User: Which surface does this 90-residue minibinder cover on its target, a YozE SAM-like domain-containing protein from Enterococcus?

Target: MQFKEFQEWLETNSTSKEVFLSKWSESQAEKNKKRQPKKRWDEKKVLRSGTEEWKRAVTGAYEKIKAQKGVPKFNGYQIWTDFIDEIGFVEMFDDSINELEFE

Starting binder: MLSKKEREVDVEELAKEIVKRAKEKGKRYIRIMFFVSMYYPPAQGLLEAARKGELSDEEVIELIKKAFEEASKDPKAVRHLERLLVLASQ

The predicted pose of the binder on its target:
């Protein structure tokens, strides 16, 4: 799979993005209490930064699967999804996000 | 803080339990070896052997121990690896 295809697939087949962004938002709210009022992050900056951090997490996952299966010219979707199912990747990824602590 | 020897004994017992559970479930070691390879890169070349059932229990136990040795640099990494291997053995 290509990266963008993998990201869309993962976001469809896992609820971890919502959990990740919620934990990010909570972490930034705590940091805002310690920030000077004029340096606080507004909701838009929190969401934008959280989306960037999520993409980094997805990139890390993508590279691990790519190291095993490459990016096949043919049947890439089936090759990747069969491997993902075989190793229980979504369950592992969801557990990793559920246990995540920012900072 | 546990001594290095005491920590190694705990890891060996955990590795044996993980392998035992995987066998009772009839699972091949592919899942365990994928997570081992996340911490111990030399294991990346062994996933096909794991899929074919070509790794002995003792080989898998030793590779788990190697992964924990690498993870021991960070206590969060040790806890995360333990959780992943428990999940993989179910």
């Amino acid at each position: 799979m290509q990266f963008k295809e993998f990201q869309e697939w993962l976001e469809t087949n896992s609820t971890s993005k919502e959990v990740f962004l919620s934990k990010w938002s909570e972490s930034q709210a705590e940091k805002n209490k310690k920030r000077q009022p004029k340096k606080r992050w507004d909701e838009k900056k929190v969401l934008r930064s959280g989306t960037e951090e999520w993409k980094r997490a997805v990139t890390g996952a993508y590279e691990k699967i790519k190291a095993q299966k490459g990016v096949p010219k043919f049947n890439g979707y089936q090759i990747w999804t069969d491997f993902i199912d075989e190793i229980g990747f979504v369950e592992m990824f969801d557990d990793s996000i559920n246990e995540l602590e920012f900072e | 803080m546990l001594s290095k020897k005491e920590r190694e004994v705990d890891v060996e017992e955990l590795a044996k339990e993980i392998v035992k559970r995987a066998k009772e479930k009839g699972k091949r070691y592919i899942r365990i070896m994928f997570f081992v390879s996340m911490y111990y890169p030399p294991a990346q070349g062994l996933l096909e052997a794991a899929r074919k059932g070509e790794l002995s229990d003792e080989e898998v136990i030793e590779l788990i121990k190697k992964a924990f040795e690498e993870a021991s640099k960070d206590p969060k990494a040790v806890r995360h690896l333990e959780r992943l291997l428990v999940l993989a053995s179910q």

Expert: It covers a largely helical face, where the target's hydrophobic Phe83, Ile87, Phe89 and Met92 lie among polar residues, including Lys64, Gln68 and the acidic Glu86, Asp95 and Glu99. The binder meets it with helices 2, 3 and 5. All structures and binding changes here are computed predictions, not experimental observations. Each candidate makes a replacement in the best binder so far, the incumbent, and is compared with it.

User: Is R31Q tolerated without loss of affinity?

Expert: No, predicted affinity falls sharply. Arg31, in binder helix 2, hydrogen-bonds to the backbone of target Glu86 and rests against Ile87. With glutamine, no reliable bound arrangement emerges. Glutamine can donate hydrogen bonds too, so arginine's reach or positive charge may be what matters.

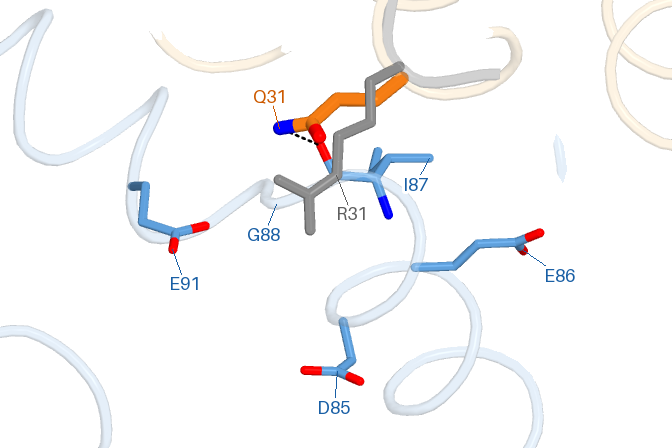
R31Q is shown with the old side chain gray, the new one orange, and target residues including Glu86 and Ile87 blue. The close-ups each come from a single predicted structure, whose polar contacts are dashed; the text goes by what most predictions agree on, which may be fewer bonds.

User: Is binding lost with L47N?

Expert: Yes, predicted binding declines steeply. Leu47, in binder helix 3, lies against target Gln68 and Phe83, whereas the asparagine candidate cannot be placed with confidence. A small polar amide is probably a poor substitute for leucine's nonpolar surface.

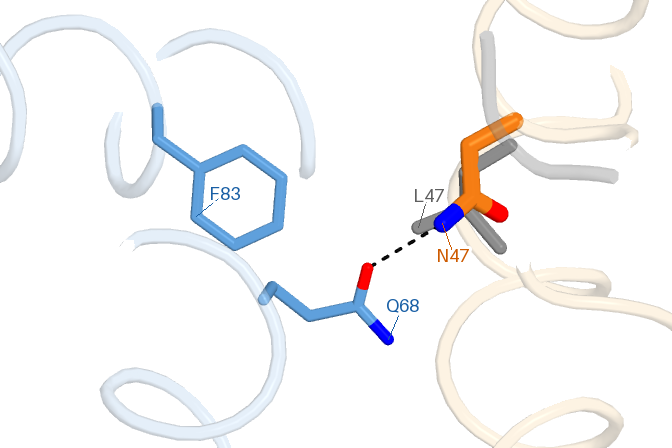
L47N is shown beside target Gln68 and Phe83.

User: Compare the M38L candidate with the incumbent: which binds more tightly?

Expert: Neither; they look equivalent in the predictions. Methionine and leucine at this helix 2 position both lean on target Lys64, presumably offering similar hydrophobic cover to its carbon chain. The incumbent keeps Met38.

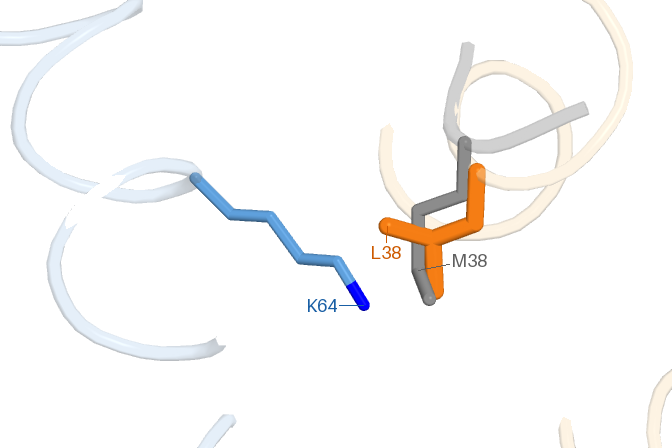
M38L is shown beside target Lys64.

User: Does affinity hold up with M38R?

Expert: No, it is predicted to drop heavily. Where the binder's methionine touches target Lys64, arginine would bring like charges together. Repulsion is plausible, though the candidate has no dependable complex in which to check it.

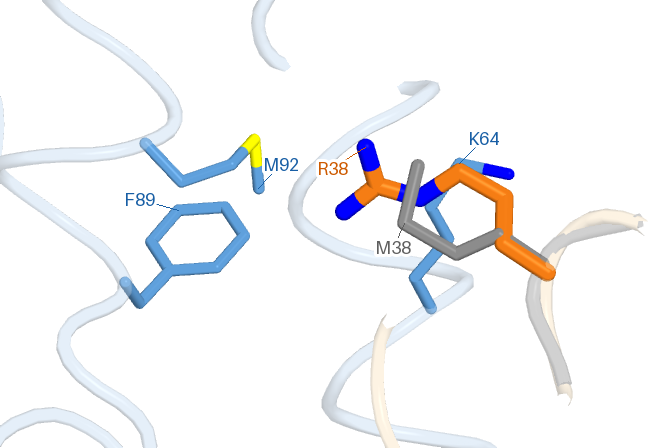
M38R is laid onto the incumbent's pose near target Lys64, Phe89 and Met92.

User: Does R83K cost binding?

Expert: Yes, modelled binding declines greatly. Arg83, in binder helix 5, forms salt bridges with target Asp95 and Glu99, and with lysine the binder's placement becomes uncertain. Since the charge is retained, arginine's broad guanidinium group may be needed to span the two acids.

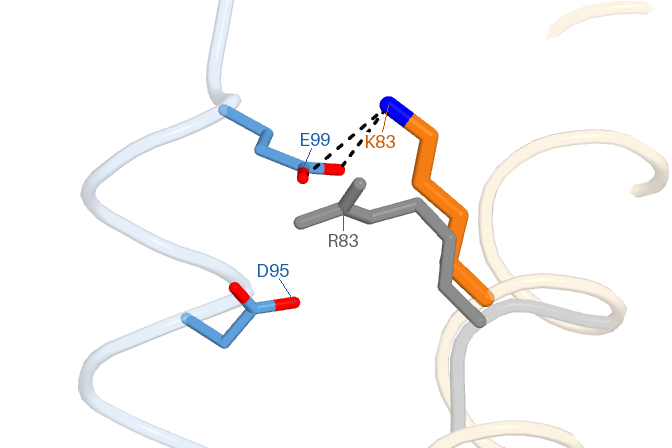
R83K is shown with target Asp95 and Glu99.

User: Which binds more tightly, the R31N candidate or the incumbent?

Expert: The incumbent, by a wide predicted margin. Asparagine yields no trustworthy complex. It is neutral and even shorter than glutamine, so it probably cannot reproduce arginine's hold on target Ile87 and the Glu86 backbone.

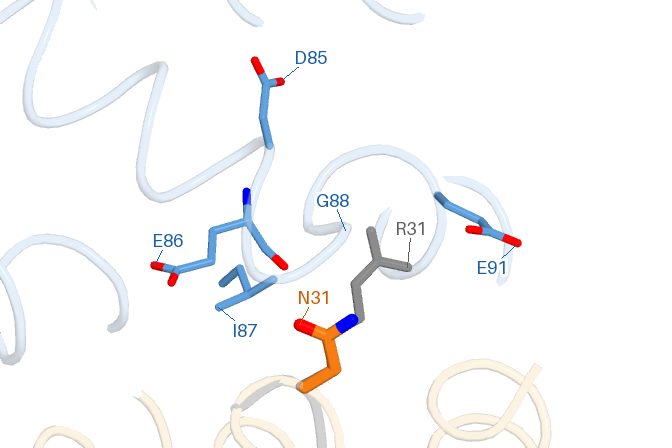
R31N is overlaid on the incumbent's pose near target Asp85, Glu86 and Ile87.

User: Is Q44E tolerated without loss of affinity?

Expert: Yes, and predicted affinity even improves. Gln44, in binder helix 3, only grazes target Gln68. Glutamate forms a salt bridge with target Lys64 and a backbone hydrogen bond to Gln68. Binder Ser37 also gains a backbone hydrogen bond to that lysine, while binder Met38 loses touch with it. The charge pairing likely contributes to the gain, and Q44E is carried forward.

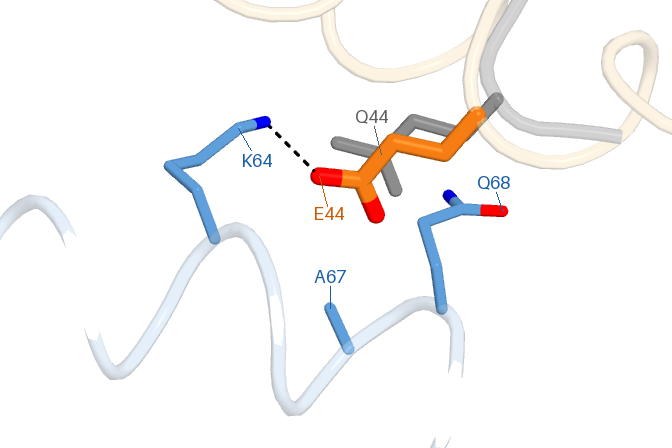
Q44E is shown with target Lys64, Ala67 and Gln68.

User: Is binding lost with F35A?

Expert: No, a large gain is predicted. Alanine in binder helix 2 still touches target Met92, as phenylalanine does, but its neighbours adjust. Binder Arg31 adds a hydrogen bond to the backbone of target Asp85, and binder Phe34 trades target Phe83 for Met92. Binder Met38 regains target Lys64, while binder Ser37 loses its backbone bond there. Removing the bulky ring may let the helix settle more comfortably. F35A joins Q44E in the incumbent.

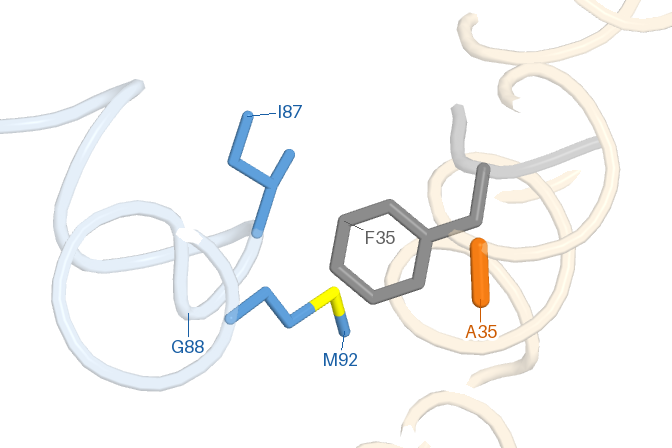
F35A is shown with target Ile87, Gly88 and Met92.

User: Between the E59Q candidate and the incumbent, which binds more tightly?

Expert: Neither; their computed binding is about equal. Position 59 sits in binder helix 4, where neither residue makes lasting contact with the target, which probably explains why removing the charge matters little. Glu59 stays.

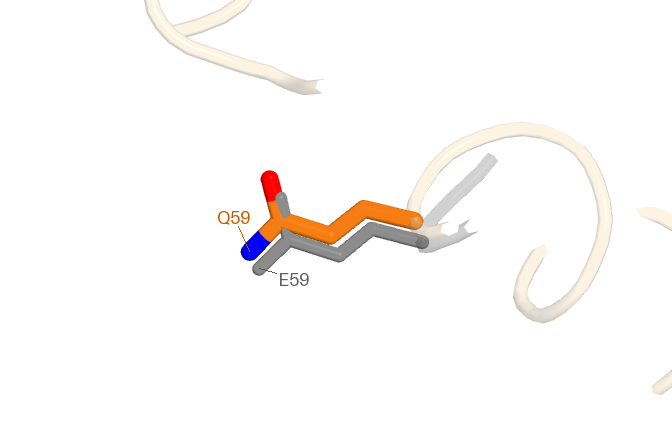
E59Q is shown with no target residue close enough to draw.

User: Can the binder take R31I without losing affinity?

Expert: No, the expected loss is large, and the candidate finds no convincing placement. Isoleucine might preserve hydrophobic contact with target Ile87, but its side chain cannot supply arginine's hydrogen bonds to the backbone of target Asp85 and Glu86.

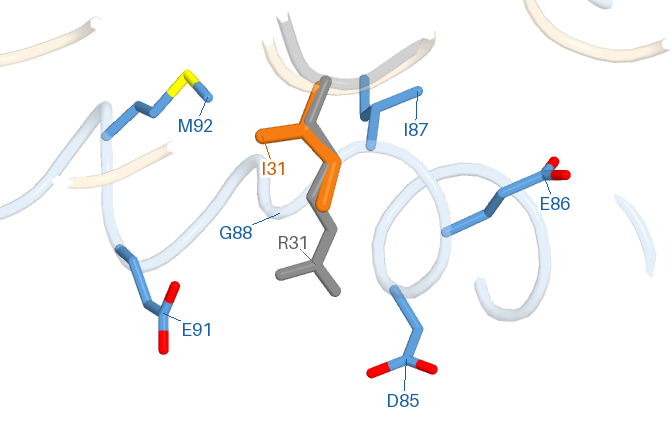
R31I is laid onto the incumbent's pose near target Asp85, Glu86 and Ile87.

User: Does binding decline with R83L?

Expert: Yes, the predicted decline is severe. Leucine still touches target Asp95, but the salt bridges to Asp95 and Glu99 disappear. Binder Phe34 and Ala35 also lose target Met92, and binder Lys76 loses its salt bridge with target Glu101. Together with R83K, this suggests the site needs both arginine's charge and its shape.

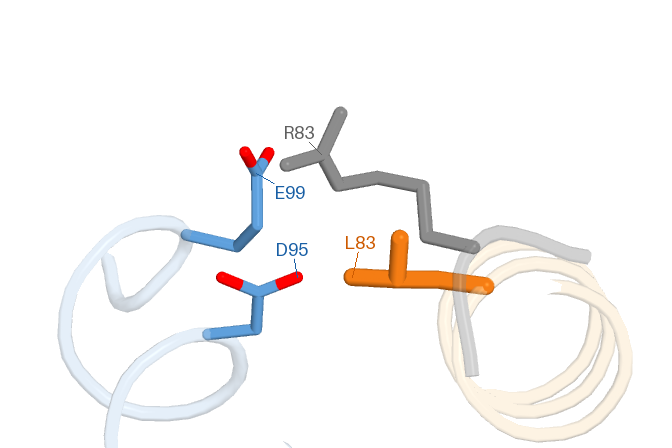
R83L is shown with target Asp95 and Glu99.

User: Compare the R31F candidate with the incumbent: which holds the target more tightly?

Expert: The incumbent is predicted to, by far. With phenylalanine, the bound arrangement is unresolved. The ring offers bulk but cannot donate arginine's hydrogen bonds to the target backbone, and like the other replacements here, it removes a positive charge beside an acidic stretch.

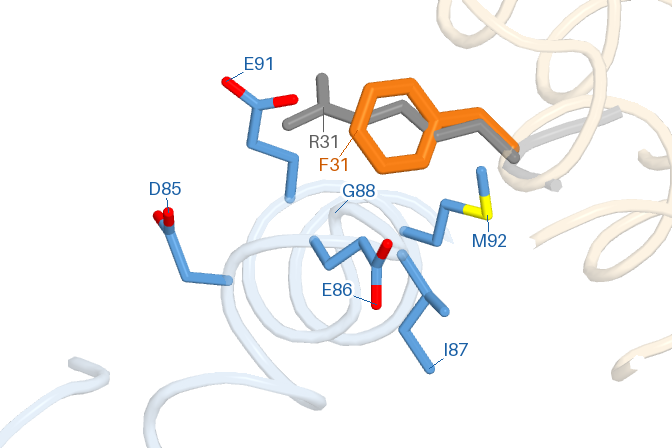
R31F is overlaid on the incumbent's pose near target Asp85, Glu86, Ile87 and Glu91.

User: Is A35S tolerated without loss of affinity?

Expert: Yes, with predicted affinity essentially unchanged. Serine only brushes target Met92, where alanine sits against it. Binder Ile30 loses target Ile87, and binder Arg31 its bond to target Asp85. In exchange, binder Phe34 and Leu47 reach target Phe83, and binder Ser37 bonds to target Lys64 again. Small size seems to matter more than polarity here. Ala35 stays.

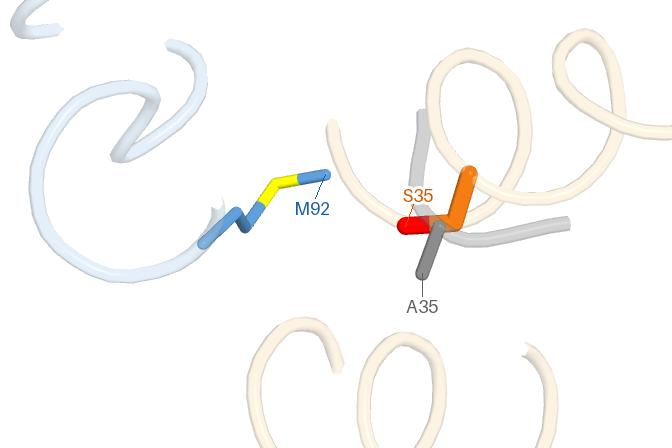
A35S is shown beside target Met92.

User: Is binding lost with L47N on the present incumbent?

Expert: Yes, predicted binding again falls sharply. This time the complex is interpretable: asparagine keeps leucine's contact with target Gln68 and adds a hydrogen bond to it, while binder Phe34 gains target Ile65 and loses Met92. The new bond may not repay the cost of taking an amide out of water and giving up leucine's hydrophobic surface.

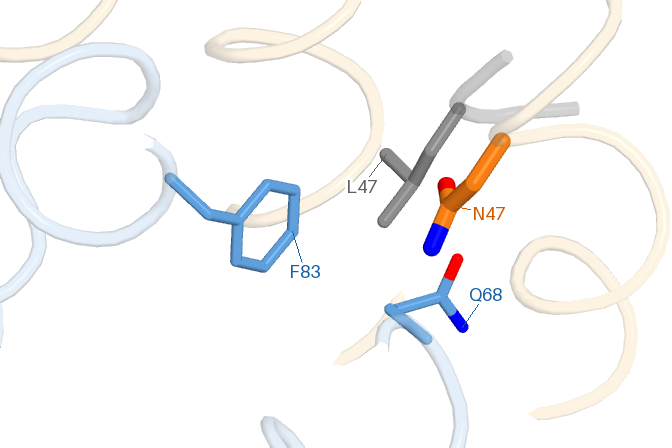
L47N is shown with target Gln68 and Phe83.

User: Which binds more tightly, the L87K candidate or the incumbent?

Expert: The incumbent, with a large computed advantage. Leu87, in binder helix 5, rests against target Asp95. Lysine forms a salt bridge with that acid and touches target Glu91, which looks attractive, so the contacts alone do not explain the result. Leucine's nonpolar bulk may be worth more than another ion pair.

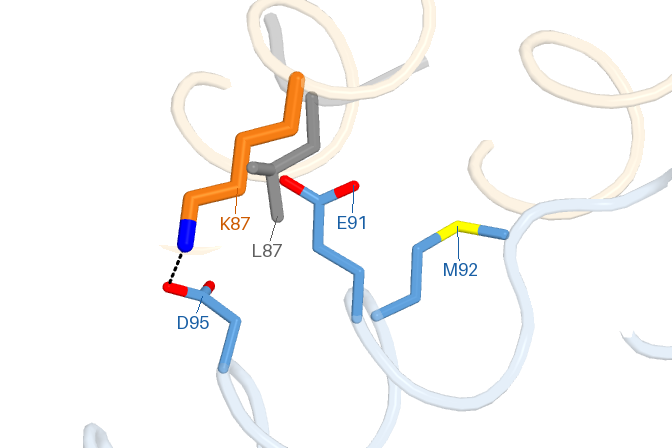
L87K is shown with target Glu91, Met92 and Asp95.

User: Does affinity hold up with A88F?

Expert: No, modelled affinity is much lower. Ala88, in binder helix 5, hardly reaches target Met92, while phenylalanine presses against Gly88 and Met92. Binder Arg31 and Met38 gain contact with those two target residues, respectively, but binder Ala35 loses Met92, and binder Phe34 and Met38 lose target Lys64. The ring seems to crowd helix 2 out of its preferred fit.

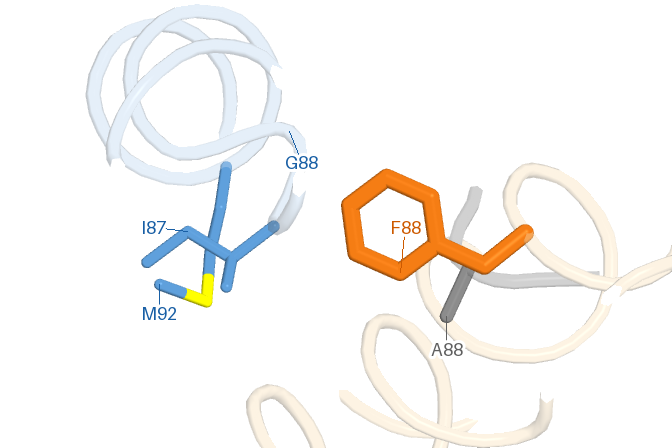
A88F is shown with target Ile87, Gly88 and Met92.

User: Does R28N cost binding?

Expert: No, binding is predicted to improve. Position 28 lies in a binder loop, and neither residue there touches the target consistently. Binder Ser37 regains its backbone hydrogen bond to target Lys64, so the effect may be indirect, but the contacts leave the cause unclear. R28N is carried forward with Q44E and F35A.

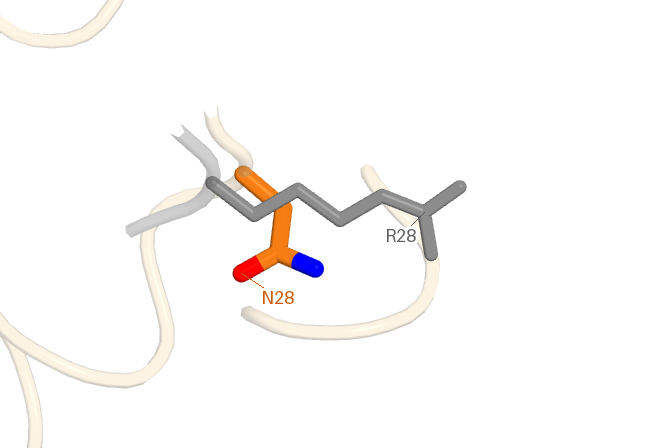
R28N is shown with no target residue near enough to draw.

User: Compare the F34Y candidate with the incumbent: which binds more tightly?

Expert: Neither; the predictions put them about level. Phe34, in binder helix 2, nestles against target Lys64, Ile87, Phe89 and Met92, and tyrosine keeps all but Lys64. Binder Ser37 loses its hydrogen bonds to that lysine, while binder Met38 gains target Met92. Either ring apparently covers the hydrophobic patch adequately. Phe34 stays.

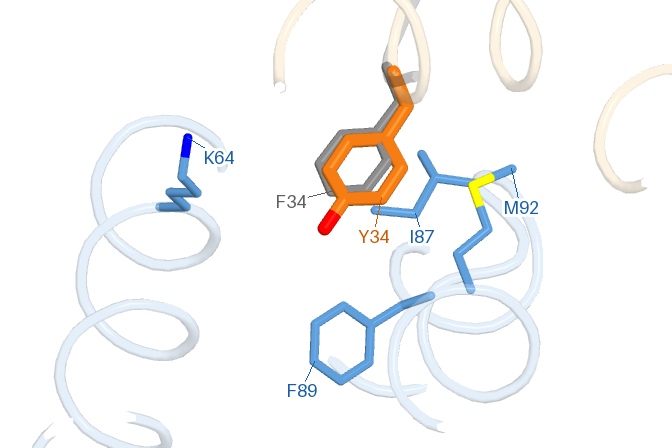
F34Y is shown with target Lys64, Ile87, Phe89 and Met92.

User: Is K76R tolerated without loss of affinity?

Expert: Yes, with expected affinity about the same. Lysine and arginine at this helix 5 position both form a salt bridge with target Glu101, so either positive group seems to serve. The incumbent keeps Lys76.

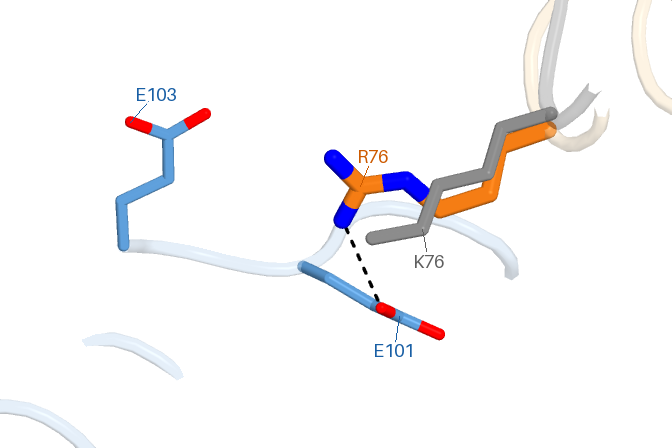
K76R is shown with target Glu101 and Glu103.

User: Which design comes out best overall?

Expert: The one carrying R28N, F35A and Q44E, which is predicted to bind far better than the starting binder.

Final binder: MLSKKEREVDVEELAKEIVKRAKEKGKNYIRIMFAVSMYYPPAEGLLEAARKGELSDEEVIELIKKAFEEASKDPKAVRHLERLLVLASQ

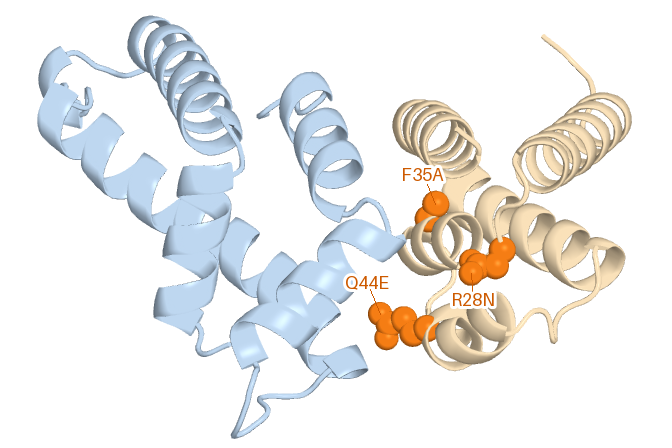
The final complex is shown with the target pale blue, the binder pale orange, and the side chains changed by R28N, F35A and Q44E as orange spheres.

User: What does this target want from a binder?

Expert: The predictions favor a closely fitting hydrophobic centre with complementary charges around it. In the centre, they favor an aromatic ring at binder position 34, either phenylalanine or tyrosine, over target Ile87, Phe89 and Met92. Beside it they prefer small residues near target Met92: alanine or serine at binder position 35, and alanine over phenylalanine at 88. Nonpolar side chains suit binder position 38, where methionine or leucine meets target Lys64, and positions 47 and 87, where leucines lie against target Gln68 and the Glu91 to Asp95 stretch, respectively.

Around that centre, they favor binder Arg83 bridging target Asp95 and Glu99, binder Glu44 paired with target Lys64, and lysine or arginine at binder position 76 facing target Glu101. Binder Arg31 is preferred to every replacement tried, although its only steady contact in the final complex is with target Ile87, so backbone hydrogen bonds may not be the whole reason. Asparagine is favored over arginine at binder position 28, without any direct contact to explain it.

They argue against replacing binder Arg31 or Arg83, putting a positive charge at binder position 38 beside target Lys64, crowding target Met92 with large rings at binder positions 35 or 88, and exchanging binder Leu47 or Leu87 for the polar residues tried, even when a new hydrogen bond or salt bridge appears.